Designing a nanobody against a bacterial acyltransferase

Target, a bacterial acyltransferase: MNSVTIESDILLAVFVHITDHSHEYRKVGLPIRIQSVFSKGPVVIKKGAWLAFGCHVLSGVTVGEYSVVAANSVVTKDVPPYSVVAGNPAHIVSAYDFEEKCWKRVEKSAKG

Starting nanobody, numbered sequentially along the chain: EVQLVESGGGLVQAGGSLRLSCVASGITVRKSALAWYRQPPGNERDWVATINGDIIFYADSVKGRFTVSRDNAKNTLYLQMNSLEPEDTATYYCWDILRQIWGQGTLVTVSS

Modelled complex:
Amino acid sequence: MNSVTIESDILLAVFVHITDHSHEYRKVGLPIRIQSVFSKGPVVIKKGAWLAFGCHVLSGVTVGEYSVVAANSVVTKDVPPYSVVAGNPAHIVSAYDFEEKCWKRVEKSAKG
Amino acid sequence: EVQLVESGGGLVQAGGSLRLSCVASGITVRKSALAWYRQPPGNERDWVATINGDIIFYADSVKGRFTVSRDNAKNTLYLQMNSLEPEDTATYYCWDILRQIWGQGTLVTVSS
Repeated sequence: MNSVTIESDILLAVFVHITDHSHEYRKVGLPIRIQSVFSKGPVVIKKGAWLAFGCHVLSGVTVGEYSVVAANSVVTKDVPPYSVVAGNPAHIVSAYDFEEKCWKRVEKSAKG
Repeated sequence: EVQLVESGGGLVQAGGSLRLSCVASGITVRKSALAWYRQPPGNERDWVATINGDIIFYADSVKGRFTVSRDNAKNTLYLQMNSLEPEDTATYYCWDILRQIWGQGTLVTVSS
């Protein structure tokens, strides 16, 4: 399914790239440019999300309500609502705590 | 030490229902931002739902079919899955968003 849906109250900064498809590359022995185009599904940007400068959103991704995609991030998986993601590939770095009514940073992994 | 233990997975026919449980220790379910994820065979983990305070968010693919609830006395998070389809086949994980702690997972298989 090749579509991009953008809901209300979205803030898109400069140089945001949203792509609903990609090139197939996994067939060894063929140049990538001749391999088929594929999509993991539609891209949906939910109400209130903020996609910051230079970020990329790949196919099949839903960016959740009131979430933030930090600058220059590459989003390869769904972003849960009320979460901030950063990096390439993007990962959650903070989330809103509705019980305490504040944003909290995720704890660092003690070991990978 | 924080631990999340999922249970309730199994084999179910399409159209059927199943309830998963996530029993937590070392945290209070009521005060934690928790999520359900699922990993279909041979695929990456996909977000299913998040509970944060009294607010619950669902992925579009499960909205209306899946329901999250919790039992604070038992410190347990539930995922009620109705109208199951073969595409719902996956290992389901409970996840503490801020602490970055996963449970071990429980396998759900939906047959035609």

All structures and binding effects here are inferred by computation, not observed in experiments.

1. Problem: The binder's Gly53, in CDR2, only grazes target Phe98. How would binding shift if the binder took on G53R? Solution: It would likely weaken. No reliable bound structure emerges, perhaps because this loop, as it stands, needs glycine's flexibility or small size. The starting design remains the parent sequence, the best so far and the base for each new candidate.

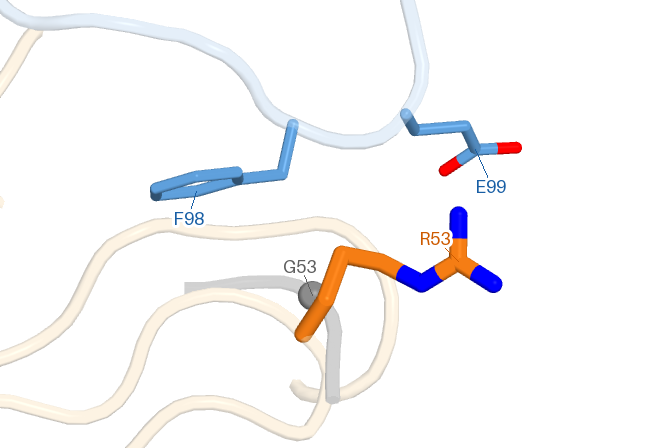
G53R near target Phe98 and Glu99, with the old side chain gray, the new one orange and target residues blue. The close-ups each come from a single predicted structure, whose polar contacts are dashed; only those that persist from model to model count as bonds in the text.

2. Problem: Asn52, also in CDR2, hydrogen-bonds to the backbone of target Tyr96 and Phe98 and rests against the latter. Is N52Q a gain or a loss for binding, in your view? Solution: Seemingly a loss, with no dependable pose predicted. Glutamine's extra carbon may misplace the amide in this version of the loop.

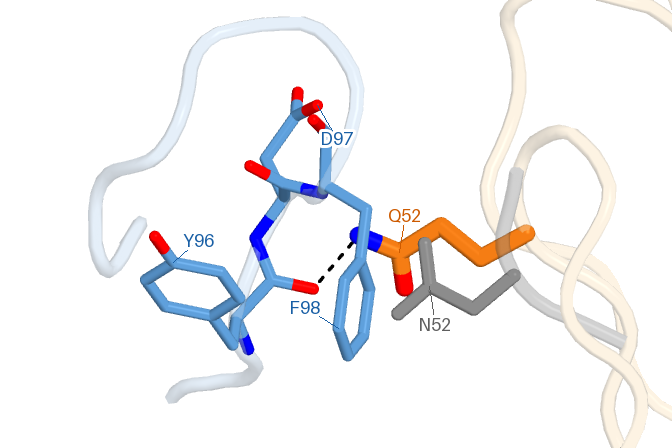
N52Q beside target Tyr96, Asp97 and Phe98.

3. Problem: Like Asn52 and Gly53, the binder's Ile55 touches target Phe98. Would you expect N52Q+G53R+I55N to help the binder engage the target? Solution: Yes, it should help, and this candidate becomes the parent sequence. Gln52 hydrogen-bonds to the target's Tyr96 backbone and touches Asp97 and Phe98, while Arg53 reaches Glu99. Asn55 keeps the contact with target Phe98, and binder Phe57 joins it. Two of these replacements each hurt alone, so the loop positions probably depend on one another.

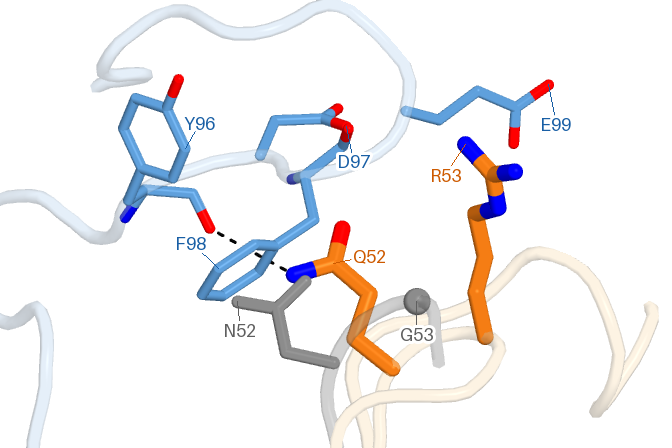
N52Q and G53R with target Tyr96, Asp97, Phe98 and Glu99.

4. Problem: Gln52 now hydrogen-bonds to target Tyr96 and leans on Asp97 and Phe98. After Q52M, does the binder attach better than before? Solution: No, it is predicted to attach far less well, and its placement becomes uncertain. Methionine's flexible chain may give up the hydrogen bond without offering a good fit in exchange.

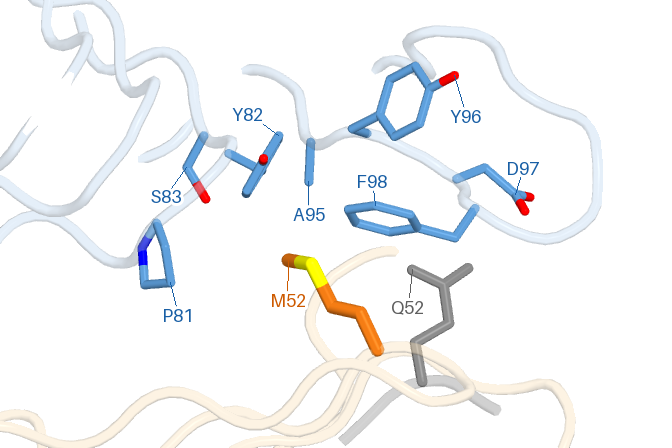
Q52M among target residues including Tyr82, Tyr96, Asp97 and Phe98.

5. Problem: Arg53 lies against target Glu99. True or false: with R53F, the binder no longer binds as well as the parent sequence. Solution: True, it is expected to bind less well. No trustworthy pose results, but an uncharged ring plausibly suits the acidic glutamate less than arginine does.

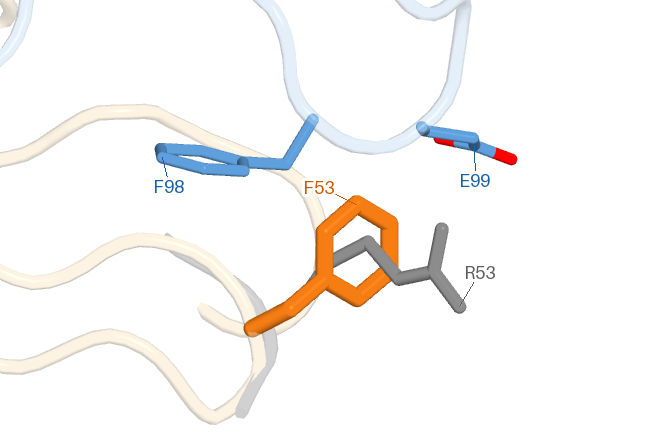
R53F next to target Phe98 and Glu99.

6. Problem: Phe57, in CDR2, contacts target Glu65, Pro81, Tyr82 and Phe98. How would binding shift with F57V? Solution: It would likely weaken sharply, and the model cannot settle on a complex. Valine is probably too short to span the proline and aromatic rings that phenylalanine covers.

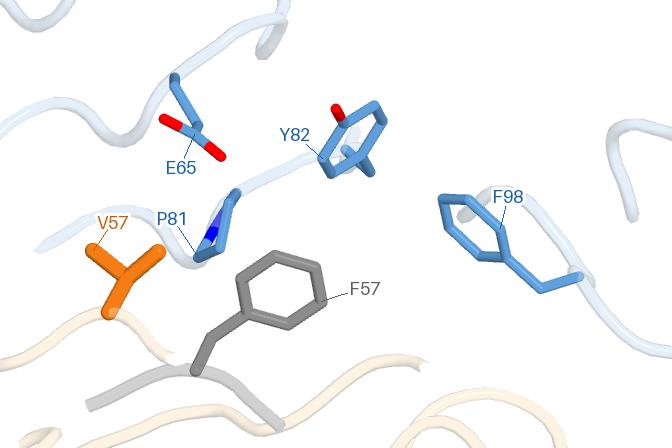
F57V facing target Glu65, Pro81, Tyr82 and Phe98.

7. Problem: In CDR3, Leu98 sits against target Lys104 and Val106, and its backbone hydrogen-bonds to that of Glu107. Would you call L98K a gain or a loss? Solution: Seemingly a loss, by prediction. Lys98 keeps the backbone bond and touches Glu107, but leaves Lys104 and Val106, and binder Gln52 loses target Asp97. A positive charge may be unwelcome on this partly nonpolar surface beside another lysine.

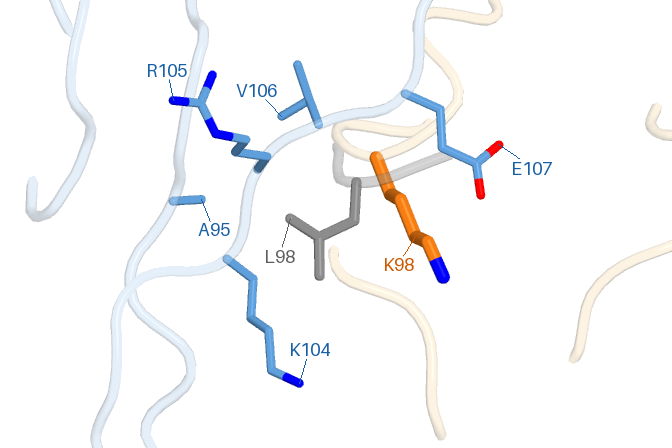
L98K with target Lys104, Val106 and Glu107.

8. Problem: Gln52 still holds the backbone of target Tyr96 and touches Asp97 and Phe98. Would you expect Q52R to help engagement? Solution: No, it should hinder engagement greatly. No convincing pose appears despite the acidic target residues nearby, so a long, charged side chain may be hard to accommodate here.

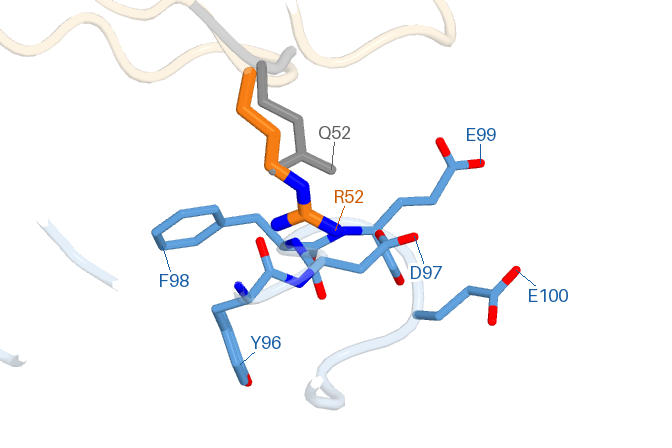
Q52R laid onto the earlier design's pose, near target Tyr96, Asp97, Phe98 and Glu99.

9. Problem: Asn55 touches target Phe98. In CDR3, Ile97 brushes target Ala95 and Val106, and Gln100 rests on Val106. After N55V+I97Y+Q100F, does the binder attach better? Solution: No, predicted attachment is much poorer, with no reliable structure. Two new rings might crowd CDR3, but no single replacement can be blamed.

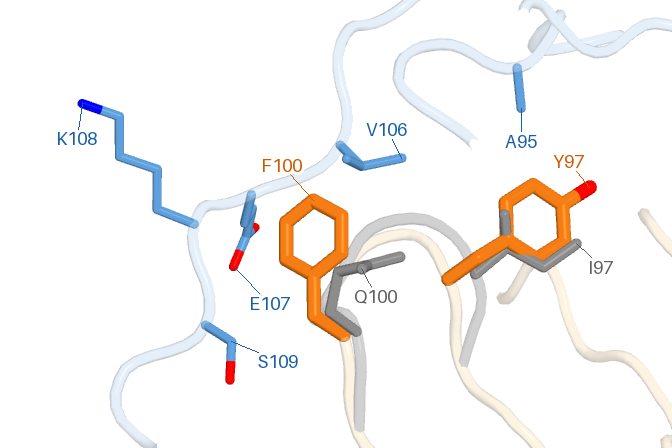
Q100F and I97Y laid onto the earlier design's pose, near target Ala95, Val106 and Glu107.

10. Problem: Leu98 contacts target Lys104 and Val106 and shares a backbone hydrogen bond with Glu107. True or false: with L98F, the binder no longer binds as well as the parent sequence. Solution: False; it is predicted to bind far better, and becomes the new parent sequence. The binder's Phe98 keeps all those contacts and adds target Ala95 and Asp97, although Gln52 lets go of Asp97. The broad ring probably covers these target strands more fully than leucine can.

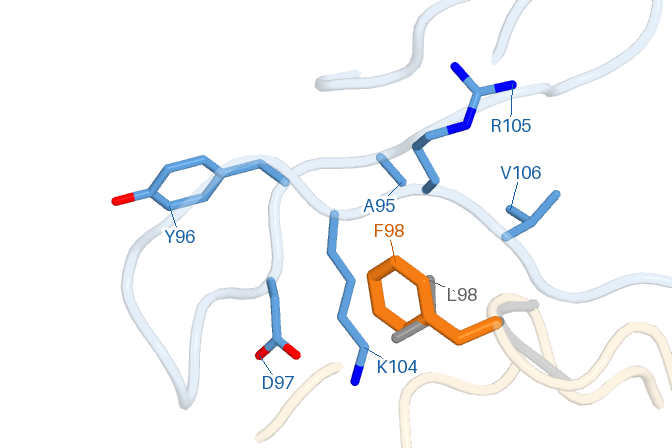
L98F against target Ala95, Asp97, Lys104 and Val106.

11. Problem: Besides the binder's Phe98, with its strand contacts and backbone bond, CDR3 holds Arg99, which skims target Glu107, and Ile101, which has no lasting contact. How would binding shift with F98V+R99G+I101T? Solution: It would likely weaken drastically, leaving no credible pose. Losing the ring is a plausible cause and glycine may loosen the loop, but their effects cannot be separated.

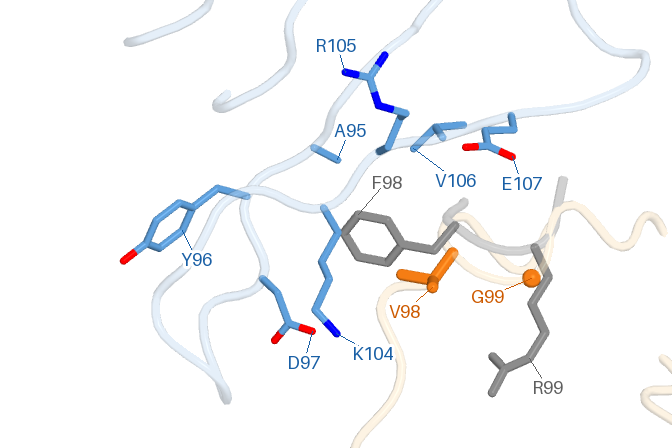
F98V and R99G near target Ala95, Asp97, Lys104, Val106 and Glu107.

12. Problem: Asn55 lies against target Phe98. Is N55D a gain or a loss, in your view? Solution: Seemingly a large loss in computed binding. Asp55 keeps that contact and binder Trp95 gains target Val106, but binder Phe98 loses its backbone bond to Glu107. Since the shape hardly changes, the likely cause is a negative charge near a stretch of target that already carries Asp97 and Glu99.

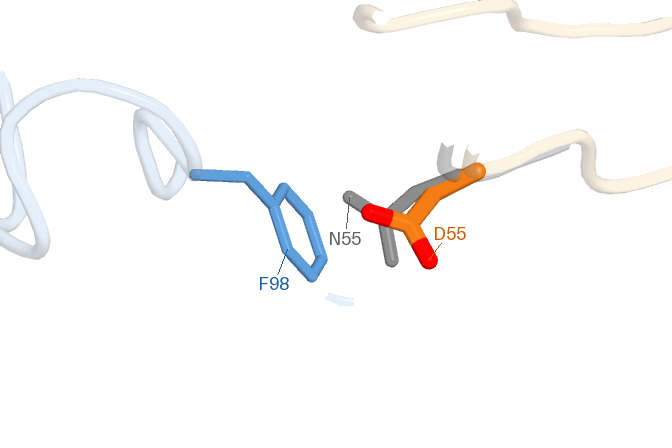
N55D beside target Phe98.

13. Problem: Gln100 rests on target Val106. Would you expect Q100N to help the binder engage? Solution: Yes, it should help, and this candidate is the next parent sequence. Asn100 stays on Val106 and adds a hydrogen bond to the target's Glu107 backbone. Binder Trp95 also picks up Val106, while binder Phe98 releases it. The shorter side chain seems to set the amide at a better distance for bonding.

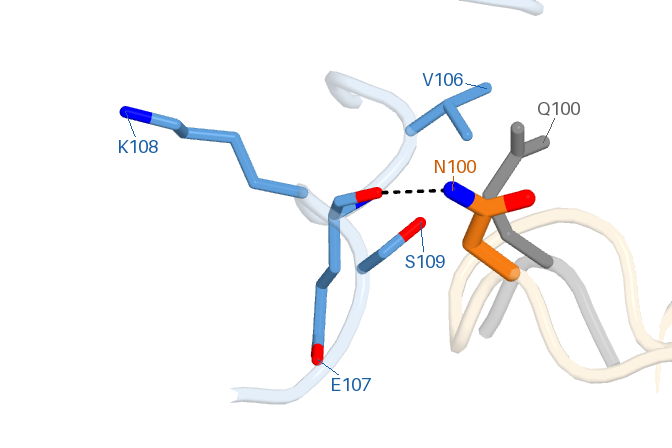
Q100N with target Val106, Glu107, Lys108 and Ser109.

14. Problem: Arg53 now forms a salt bridge with target Glu99, Asn55 touches target Phe98, and Phe57 covers Pro81, Tyr82 and Phe98. After R53F+N55L+F57K, does the binder attach better? Solution: No, it is modelled as attaching less well. Phe53 touches Glu99 without a salt bridge, and Leu55 stays on Phe98. Lys57 pairs with target Glu65 and keeps Pro81, but loses both aromatic partners. The new salt bridge apparently cannot repay the combined losses.

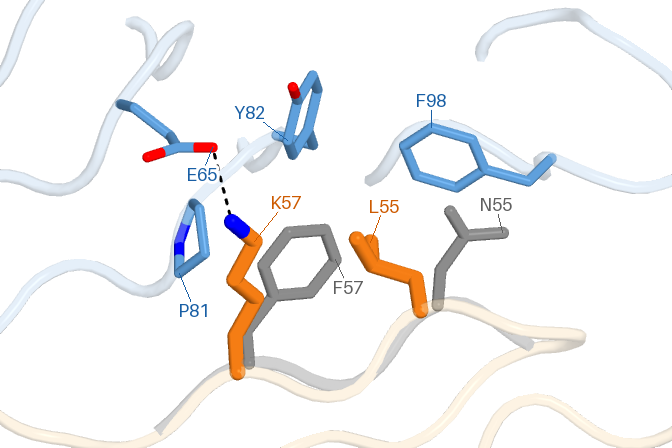
F57K and N55L with target Glu65, Pro81, Tyr82 and Phe98.

15. Problem: In the present parent sequence, Gln52 hydrogen-bonds to the backbone of target Tyr96 and Phe98 and leans on the latter. True or false: with Q52F, the binder no longer binds as well. Solution: False; predicted binding is about equal, and the parent sequence stays. Phe52 gives up the hydrogen bonds but lies against target Asp97 and Phe98. A flat ring may compensate through packing, as methionine and arginine seemingly could not in an earlier parent sequence.

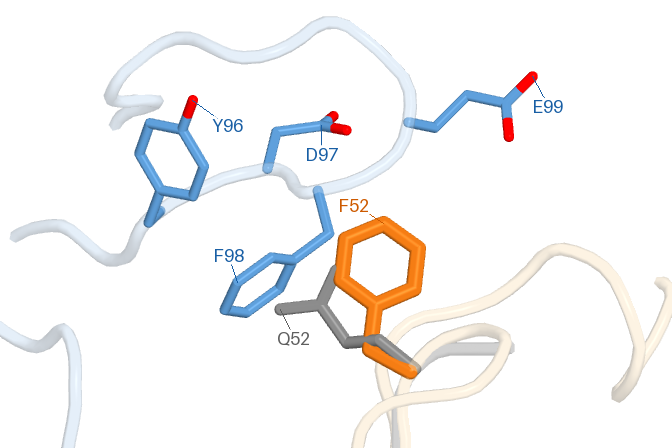
Q52F beside target Tyr96, Asp97, Phe98 and Glu99.

16. Problem: Ile97 makes only glancing contact with target Val106. How would binding shift with I97T? Solution: It would probably not shift, so the replacement is not kept. Thr97 merely brushes target Ala95 and Val106, suggesting that this side chain contributes little to the interface.

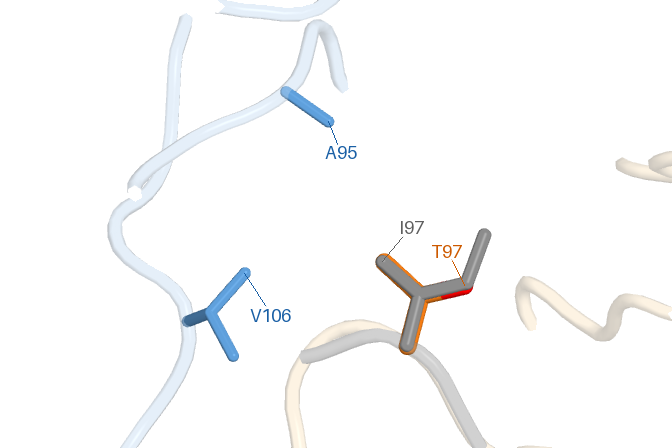
I97T near target Ala95 and Val106.

17. Problem: Ile97 and Arg99 lightly touch target Val106 and Glu107, respectively, while Asn100 rests on Val106 and bonds to the Glu107 backbone. Is I97E+R99Y+N100Q a gain or a loss? Solution: Seemingly a heavy loss, with no dependable complex predicted. Restoring Gln100 undoes an earlier gain, and the added acid and removed arginine may sit badly near Glu107, though each one's share is unknown.

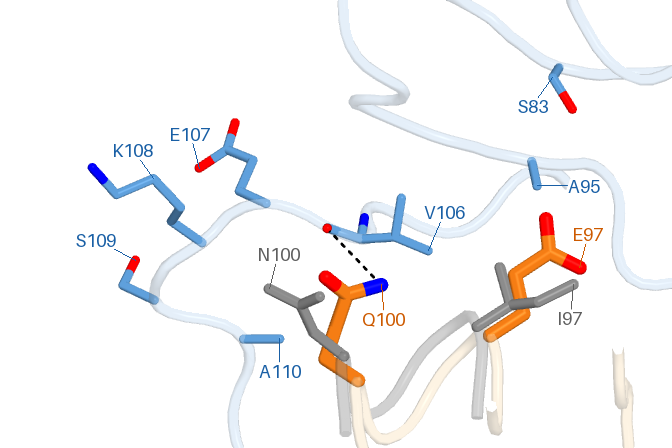
N100Q and I97E among target residues including Ala95, Val106 and Glu107.

18. Problem: Asn55 still contacts target Phe98. Would you expect N55I, a return to the starting residue, to help engagement? Solution: No, predicted engagement seems unaffected, and Asn55 is retained. Ile55 touches the same ring, and binder Arg53 gains a hydrogen bond to that residue's backbone. The position appears to accept either a polar or a nonpolar side chain when it is uncharged.

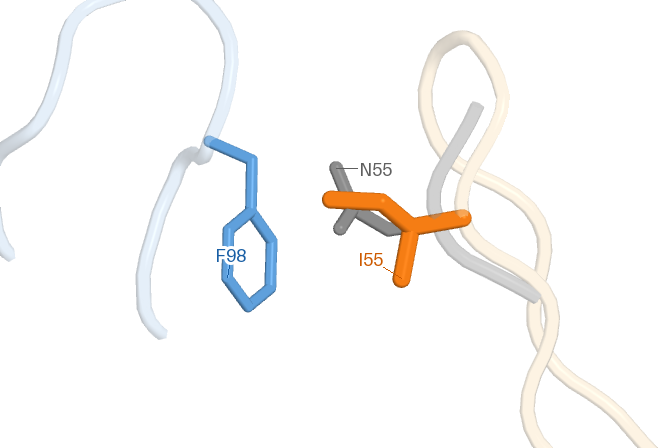
N55I beside target Phe98.

19. Problem: Gln52 touches target Phe98 and bonds to its backbone and that of Tyr96. After Q52N, does the binder attach better than before? Solution: No, computed attachment is about as before, and Gln52 stays. Asn52 still touches Phe98 but makes neither hydrogen bond, which suggests those bonds are dispensable in this version of the binder.

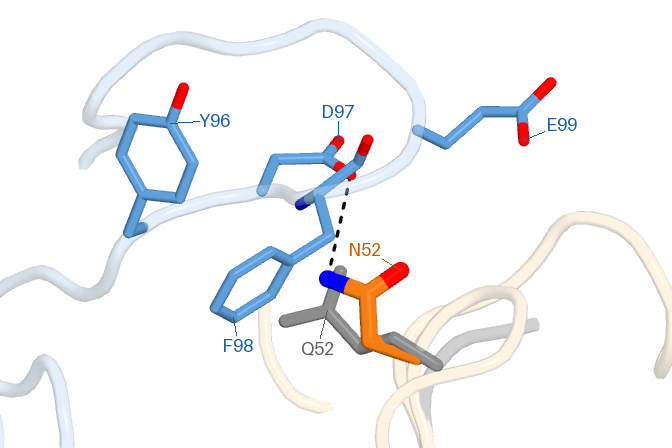
Q52N with target Tyr96, Asp97, Phe98 and Glu99.

The best design overall is candidate 13, which carries N52Q+G53R+I55N+L98F+Q100N. It is predicted to bind far better than the starting nanobody, and its interface is modelled with confidence.

Final sequence: EVQLVESGGGLVQAGGSLRLSCVASGITVRKSALAWYRQPPGNERDWVATIQRDNIFYADSVKGRFTVSRDNAKNTLYLQMNSLEPEDTATYYCWDIFRNIWGQGTLVTVSS

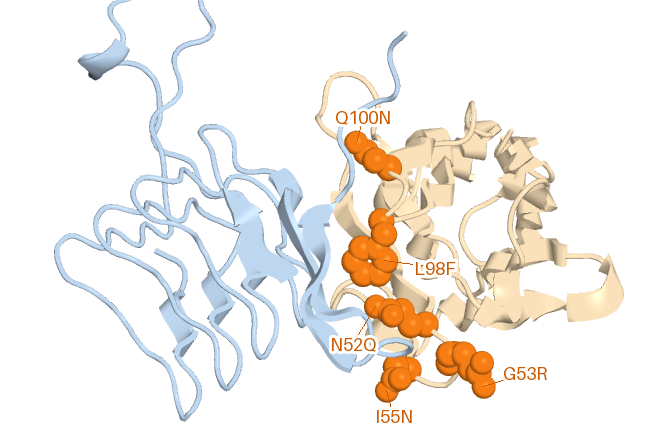
The whole final complex, with the target pale blue, the binder pale orange and side chains that differ from the start as orange spheres.

The predictions favor a binder that grips two neighboring patches with aromatic rings. In CDR3, phenylalanine at 98 covers target Ala95, Asp97 and Lys104, outperforming leucine, which in turn beats lysine. Asparagine at 100 and the backbone of 98 both hydrogen-bond to the target's Glu107 backbone, while Trp95 covers target Ile92 and Val106.

In CDR2, the predictions favor phenylalanine at 57 against target Pro81, Tyr82 and Phe98, and an uncharged asparagine or isoleucine at 55. Arginine at 53 pairs with target Glu99, though it hurt when introduced alone and helped only as part of a reworked loop. In the final design, position 52 accepts glutamine, asparagine or phenylalanine about equally.

The unchanged framework completes the modelled interface: Trp47 lies on target Pro80 and Pro81, Asp46 pairs with Lys77, and Asp60 pairs with Lys46. The predictions argue against methionine or arginine at binder position 52, phenylalanine at 53, aspartate at 55, valine at 57 and lysine at 98.